A protein surface crowded with arginine and lysine poses a double problem: a binder must accommodate the positive charges while fitting against the long carbon stems that carry them. The target here, an Arm DNA-binding domain-containing protein from Pseudomonadota, presents such a surface along its strands, and the binder is an antibody Fv. All structures are computer models, and every outcome is predicted from them rather than measured.

Target sequence: MSLTDTALKALKPKDASYIVSDDRGLYIEVLPSGSIVWRYRYRLDGKREKLTLGKYPALTLKNARLKRDEAAHLVALGQSPAQKKQQEKVAGAEDATVADVQTRGDTWYE

Starting Fv: VH: EVQLQQSGPELVQPGASVKISCKTSGYNFSYNDMHWVKQSHGKSLEWIGGIDVDLDTTSYKQSFKDKATLTVDKSSSTAYMELNSLTSEDSAVYYCATDGGEYWGQGTLVTVSA VL: DILLTQSPAILSVSPGERVSFSCRASQSVDELLHWFQQRINGSPRLLIEYAKNLVSGIPSRFSGSGSGTDFTLTINSVESEDIADYYCQQARILPYTFGSGTKLEIK

Numbering runs sequentially along each chain, not by an antibody scheme. At the start, heavy-chain Asp33, Asp52, Asp99 and Glu102 and light-chain Glu49 form salt bridges with a cluster of target residues: Arg39, Arg43, Arg48 and Lys50. The CDR-L3 backbone hydrogen-bonds to that of target Ser17 and Ile19. Each mutant is built on and compared with the parent, the best design so far.

## Mutant 1

What comes of heavy-chain Tyr31→Phe + Gly100→Leu?

The mutant is superior by the score and becomes the parent. In CDR-H1, Phe31 keeps the tyrosine's contacts with target Glu49, Ala82 and Gln83 and its backbone hydrogen bond to Lys50, and adds Gln86. In CDR-H3, Leu100 lies against target Arg41 and Arg48, where glycine only grazed Arg48. Heavy-chain Asp99 switches its salt bridge from Arg48 to Arg41, and light-chain Tyr50 loses some contact with both. Better nonpolar packing probably helps, though neither replacement can be credited alone.

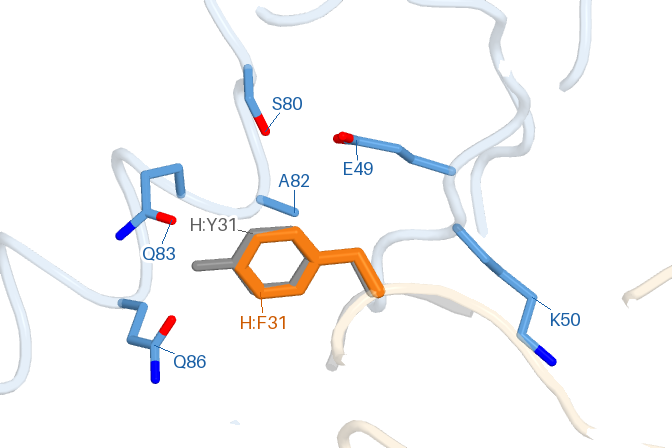
Heavy-chain Tyr31→Phe, with the old side chain gray, the new one orange, and target residues including Glu49, Ala82, Gln83 and Gln86 blue. Each close-up shows one of several predicted models, with close polar atoms joined by dashes; the text follows the consensus of the predictions, so the two can differ.

## Mutant 2

How does heavy-chain Gly26→Thr + Glu102→Asp compare?

It is about level by the score, so the parent stays. Thr26 preserves the backbone hydrogen bond to target Lys47. The shorter Asp102 still pairs with target Arg43, but trades its Arg48 salt bridge for packing and a bond to that residue's backbone. Elsewhere, heavy-chain Asn28 leaves target Glu49 and heavy-chain Asp99 loses its salt bridge, while CDR-H2 gains contacts with target Arg39 and Thr52. These shifts may cancel.

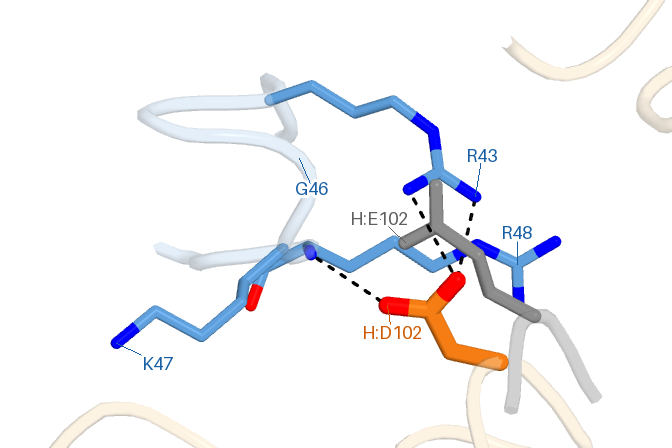
Heavy-chain Glu102→Asp beside target Arg43, Lys47 and Arg48.

## Mutant 3

Where does heavy-chain Leu55→Tyr + light-chain Arg92→Asp land?

By the score it is far inferior, and it is set aside. Tyr55 in CDR-H2 rests on target Thr52 and hydrogen-bonds to Lys85, whereas leucine made only faint contact. Asp92 in CDR-L3 removes a positive charge near target Lys14 and retains backbone pairing with Ile19, but loses arginine's additional bond to that backbone. That bond may matter, yet these mostly favorable-looking changes hardly explain so large a drop.

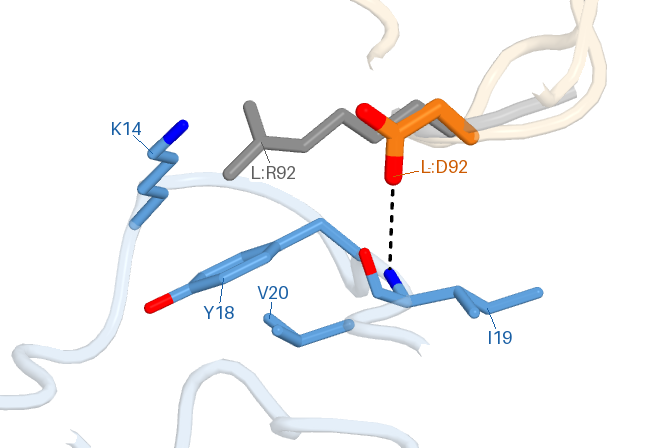
Light-chain Arg92→Asp with target Lys14, Tyr18 and Ile19.

## Mutant 4

What follows from heavy-chain Phe31→Ile + light-chain Leu94→Arg?

This pair is far inferior by the score and is dropped. Of the ring's target partners, Ile31 keeps only Ala82, and the backbone bond to target Lys50 disappears. Neighboring heavy-chain Asn32 also releases the target Arg48 backbone. Arg94 holds on to target Ser17 and adds a salt bridge to Glu29, which apparently cannot offset a loosened CDR-H1.

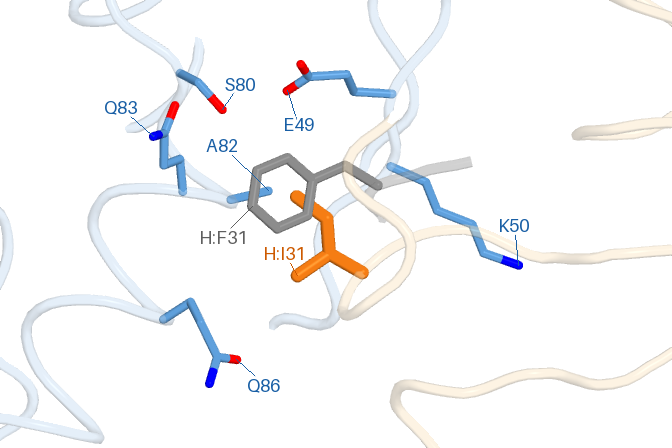
Heavy-chain Phe31→Ile among target Glu49, Lys50, Ala82 and Gln83.

## Mutant 5

How does light-chain Leu32→Tyr + Ile93→Tyr fare?

It proves far inferior by the score, and the parent stands. Tyr32 in CDR-L1 keeps leucine's contact with target Ile19 and adds packing and hydrogen bonds at Ser21. Tyr93 stays on target Tyr18 and bonds to Lys14. Heavy-chain Asn28 leaves target Glu49, but mutant 2 tolerates that loss, so the contacts offer no clear explanation.

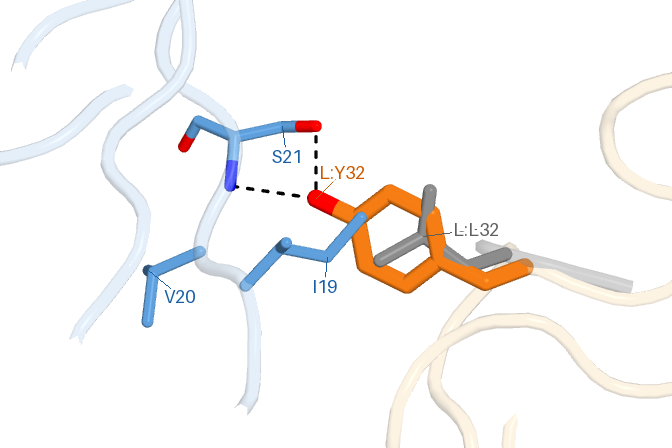
Light-chain Leu32→Tyr next to target Ile19, Val20 and Ser21.

## Mutant 6

What is the effect of heavy-chain Tyr27→Gly + Leu55→Gly?

The result is far inferior by the score and is not kept. Tyr27 lies against target Lys47, which glycine scarcely reaches, and Gly55 gives up leucine's slight contact with target Arg39 and Thr52. Lost packing is a plausible cause, and glycine may also make both loops more flexible.

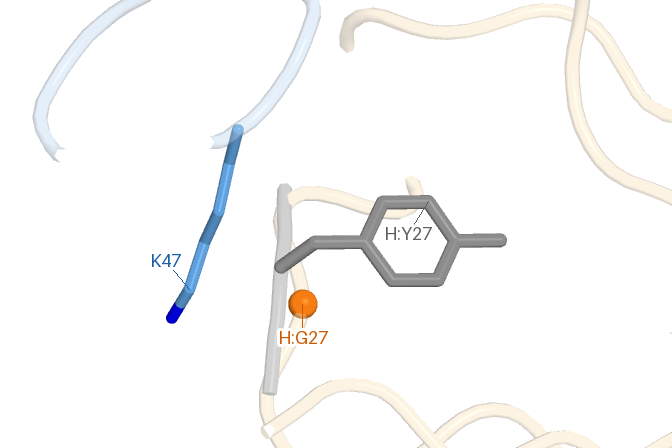
Heavy-chain Tyr27→Gly beside target Lys47.

## Mutant 7

What happens with heavy-chain Leu55→Ile + light-chain Leu94→Met?

Mutant and parent are roughly equal by the score, and the parent is retained. Ile55, like leucine, only skims the target. Met94 reproduces the packing and backbone bond at target Ser17, consistent with an exchange of similar nonpolar side chains.

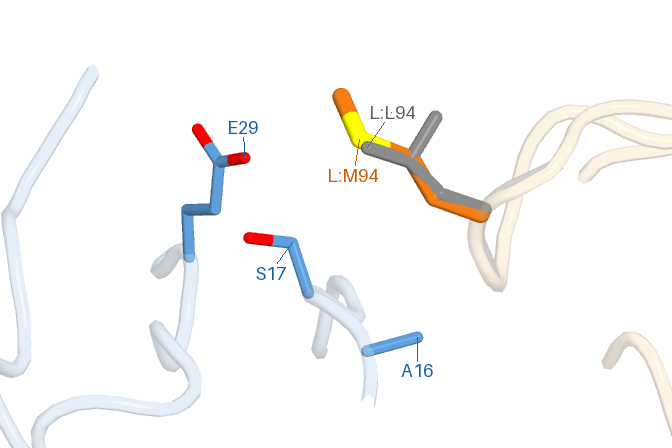
Light-chain Leu94→Met with target Ala16, Ser17 and Glu29.

## Mutant 8

How does heavy-chain Asp54→Asn + light-chain Ile93→Leu turn out?

By the score it is superior, and both replacements pass into the new parent. Leu93 keeps isoleucine's contact with target Tyr18 and also reaches Ala16, while light-chain Arg92 now settles against Tyr18. Leucine's different branching may fit this spot better. Heavy-chain position 54 has no lasting target contact before or after, but removing its charge could contribute indirectly.

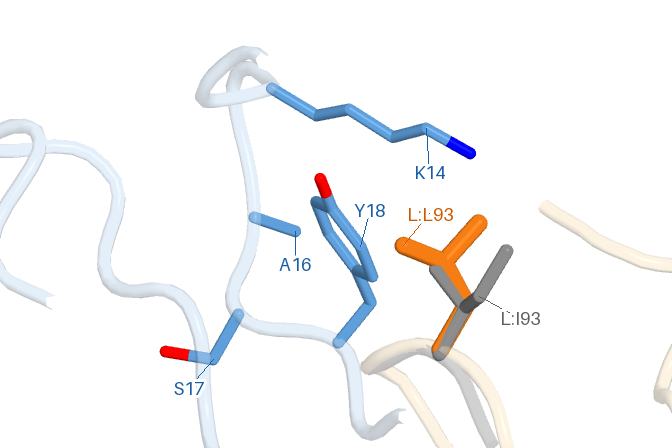
Light-chain Ile93→Leu near target Ala16, Ser17 and Tyr18.

## Mutant 9

What does heavy-chain Gly26→Ile + Phe31→Tyr do?

It yields a design far inferior by the score, which is discarded. Ile26 loses the backbone bond to target Lys47, and heavy-chain Tyr27 slips off that lysine. Tyr31 retains target Ala82 and Gln83 but loses Glu49, Gln86 and the Lys50 backbone bond. CDR-H3 also loses contacts with target Arg41, suggesting that the heavy chain sits differently.

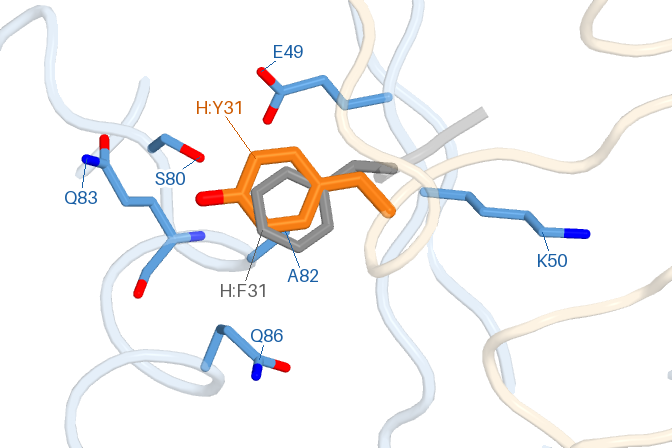
Heavy-chain Phe31→Tyr among target Glu49, Lys50, Ala82 and Gln86.

## Mutant 10

Where does heavy-chain Gly26→Ala + light-chain Gln27→Asn stand?

It is far inferior by the score, leaving the parent in place. Ala26 keeps the backbone bond to target Lys47, and the shorter Asn27 loses only a glancing contact with target Lys14. As in mutant 9, however, heavy-chain Tyr27 leaves target Lys47, and heavy-chain Asp99 and Leu100 lose their hold on target Arg41. The cost may lie in these indirect changes.

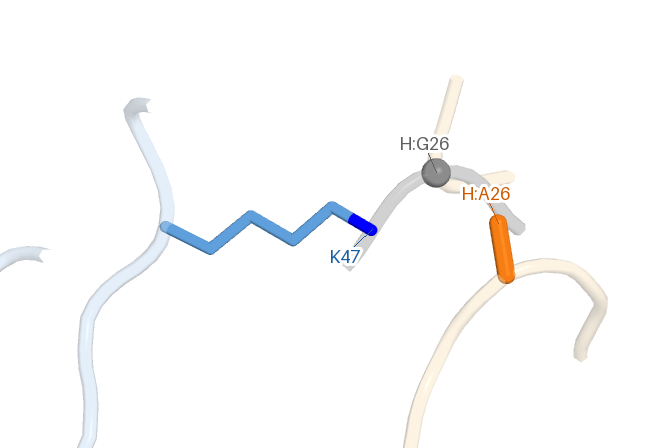
Heavy-chain Gly26→Ala next to target Lys47.

## Mutant 11

What results from heavy-chain Asp99→Glu + light-chain Ala91→Ile?

The score is essentially unchanged, and so the parent remains. Glu99 preserves the salt bridge to target Arg41 while its packing moves from Arg48 to Arg41. Ile91, like alanine, makes only marginal contact. The site seems able to accept either acid.

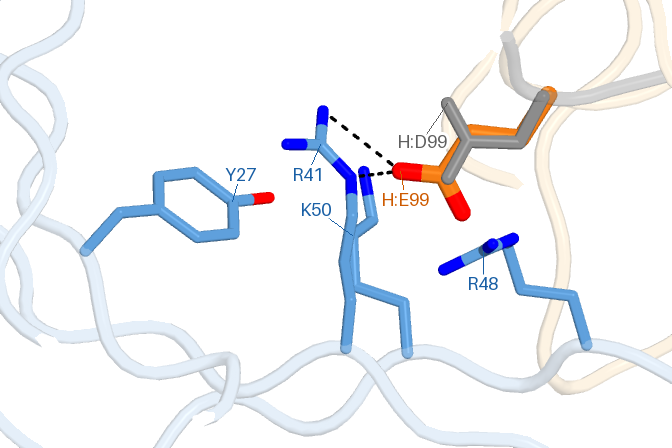
Heavy-chain Asp99→Glu with target Arg41, Arg48 and Lys50.

## Mutant 12

How does the design respond to heavy-chain Asp52→Tyr + Leu55→Ile?

The mutant is far inferior by the score and is dropped. It cannot be placed reliably on the target, so its contacts are unknown. In the parent, Asp52 of CDR-H2 forms a salt bridge with target Lys50, which tyrosine cannot supply. Since mutant 7 tolerates Ile55, suspicion falls mainly on Tyr52.

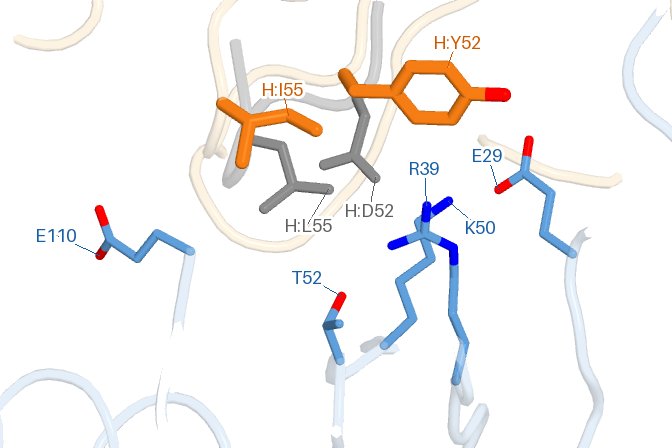
Heavy-chain Asp52→Tyr + Leu55→Ile laid onto the parent's pose, near target Arg39, Lys50 and Thr52.

## Mutant 13

What is the outcome of heavy-chain Asn28→Arg + Phe31→Ile?

It is inferior by the score, and neither replacement is kept. Where Asn28 simply touched target Glu49, arginine forms a salt bridge and also reaches target Ser80 and Gln83. Ile31 keeps the ring's packing partners this time, but again lacks the backbone bond to target Lys50. CDR-H1 also loses its bonds to target Lys47 and Arg48, and together these losses may outweigh the gains.

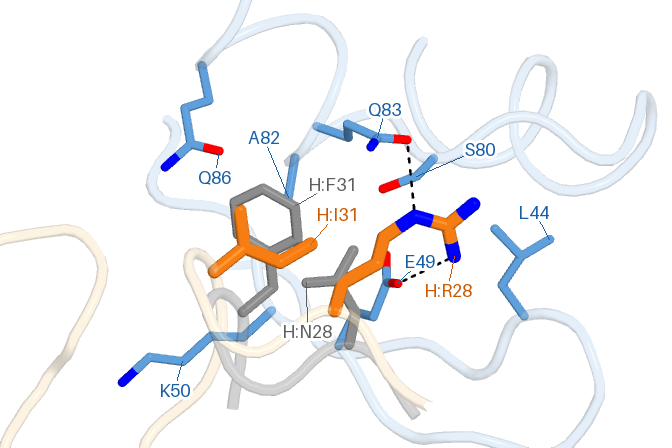
Heavy-chain Asn28→Arg + Phe31→Ile among target Glu49, Lys50, Ser80 and Gln83.

## Mutant 14

How does heavy-chain Asn28→Tyr + Asp99→Asn perform?

Far inferior by the score, it does not displace the parent. Tyr28 contacts target Gln83 instead of Glu49. Neutral Asn99 stays against target Arg48 but cannot form the Arg41 salt bridge. Heavy-chain Phe31 and Asn32 also lose their bonds to the target backbone, so the missing charge, a disturbed CDR-H1 or both could be responsible.

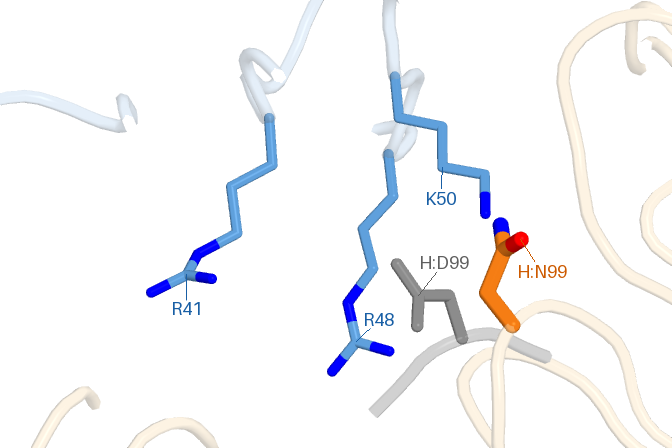
Heavy-chain Asp99→Asn beside target Arg41, Arg48 and Lys50.

## Mutant 15

What comes of heavy-chain Tyr27→Ile + Asp52→Gly?

By the score this mutant is far inferior, and it is set aside. Its modeled position is too uncertain to reveal contacts. The replacements remove both the ring against target Lys47 and an acid paired with target Lys50, and either loss could matter.

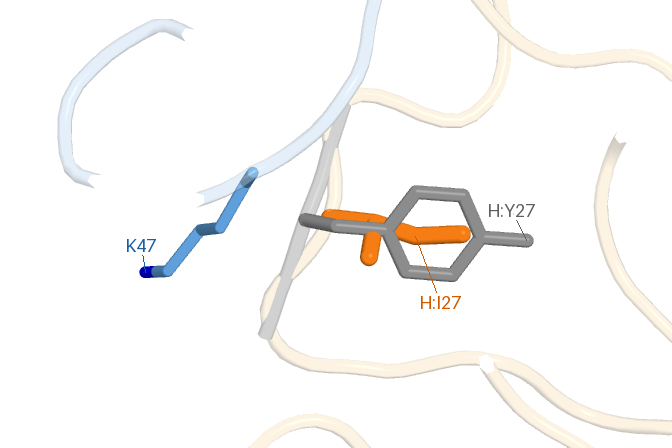
Heavy-chain Tyr27→Ile superimposed on the parent's pose, beside target Lys47.

## Mutant 16

How does heavy-chain Tyr27→Pro + Asp52→Arg compare?

The parent stays, as the mutant is far inferior by the score. No dependable arrangement of the complex emerges. In principle, arginine would put a positive charge where aspartate paired with target Lys50, while proline would remove the aromatic contact with target Lys47 and constrain CDR-H1.

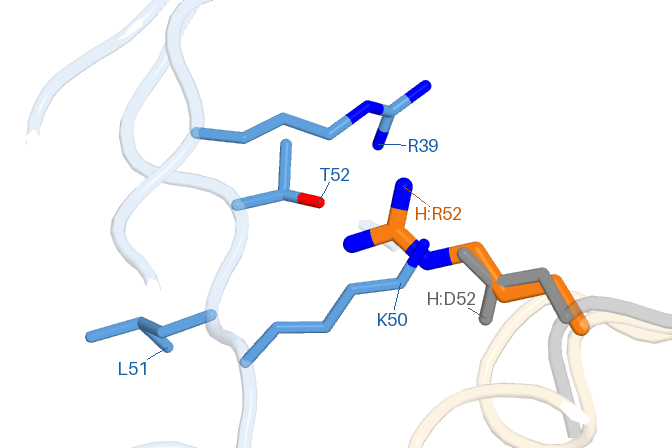
Heavy-chain Asp52→Arg laid onto the parent's pose, with target Arg39, Lys50 and Thr52.

## Mutant 17

What happens with heavy-chain Phe31→Tyr + light-chain Arg92→Phe?

This combination is inferior by the score and is not adopted. Tyr31 keeps the backbone bond to target Lys50 but loses Gln86. Phe92 lies against target Tyr18 and Ile19 and removes the like charge near Lys14, yet lacks arginine's additional bond to the Ile19 backbone. Either loss may account for the decline.

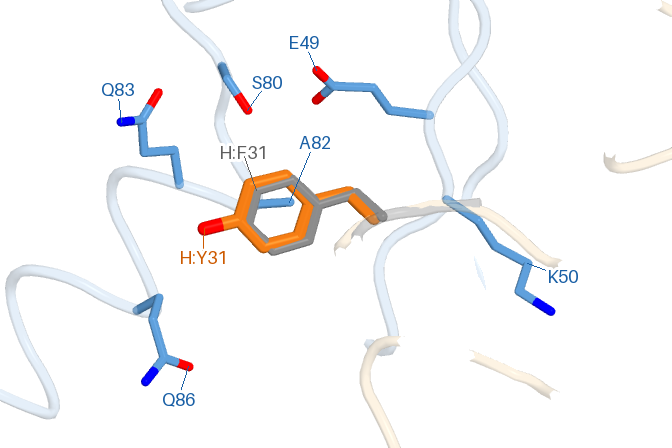
Heavy-chain Phe31→Tyr with target Lys50, Ala82, Gln83 and Gln86.

## What the predictions favor

The best design overall is mutant 8, superior to the start by the score and with a confidently modeled interface. It carries heavy-chain Tyr31→Phe + Asp54→Asn + Gly100→Leu and light-chain Ile93→Leu.

Final Fv: VH: EVQLQQSGPELVQPGASVKISCKTSGYNFSFNDMHWVKQSHGKSLEWIGGIDVNLDTTSYKQSFKDKATLTVDKSSSTAYMELNSLTSEDSAVYYCATDLGEYWGQGTLVTVSA VL: DILLTQSPAILSVSPGERVSFSCRASQSVDELLHWFQQRINGSPRLLIEYAKNLVSGIPSRFSGSGSGTDFTLTINSVESEDIADYYCQQARLLPYTFGSGTKLEIK

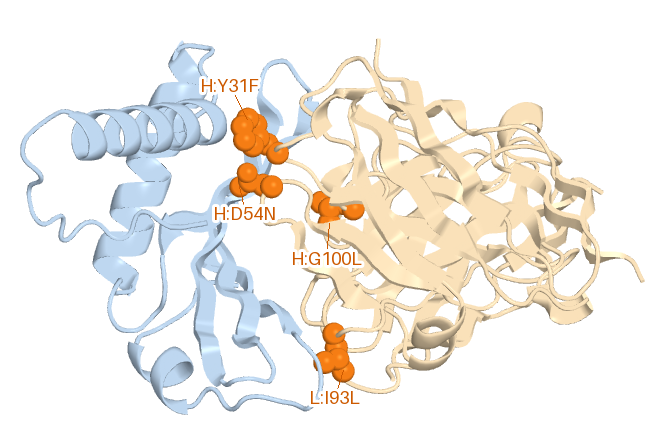
The whole final complex, with the target pale blue, the binder pale orange and the side chains that differ from the start as orange spheres.

Because the replacements come in pairs, preferences at single positions are inferences. The predictions favor acids facing the target's basic strands: heavy-chain Asp33 and Asp52 at target Lys50, heavy-chain Asp99 or Glu99 at target Arg41, and heavy-chain Glu102 and light-chain Glu49 at target Arg43 and Arg48.

Around these charges they favor well-fitted aromatic and aliphatic side chains: heavy-chain Tyr27 on target Lys47, heavy-chain Phe31 between target Glu49 and the helix bearing Ala82, heavy-chain Leu100 on target Arg41 and Arg48, and light-chain Leu93 on target Ala16 and Tyr18. They also favor preserving hydrogen bonds to the target backbone, from CDR-H1 at Arg48 and Lys50 and from CDR-L3 at Ser17 and Ile19, with arginine kept at light-chain position 92.

The predictions argue against replacing heavy-chain Tyr27, Phe31 or Asp52, and for caution at heavy-chain Gly26, although threonine is tolerated there in one pairing. They give little reason to pursue an extra salt bridge or hydrogen bond at the expense of the existing backbone pairing.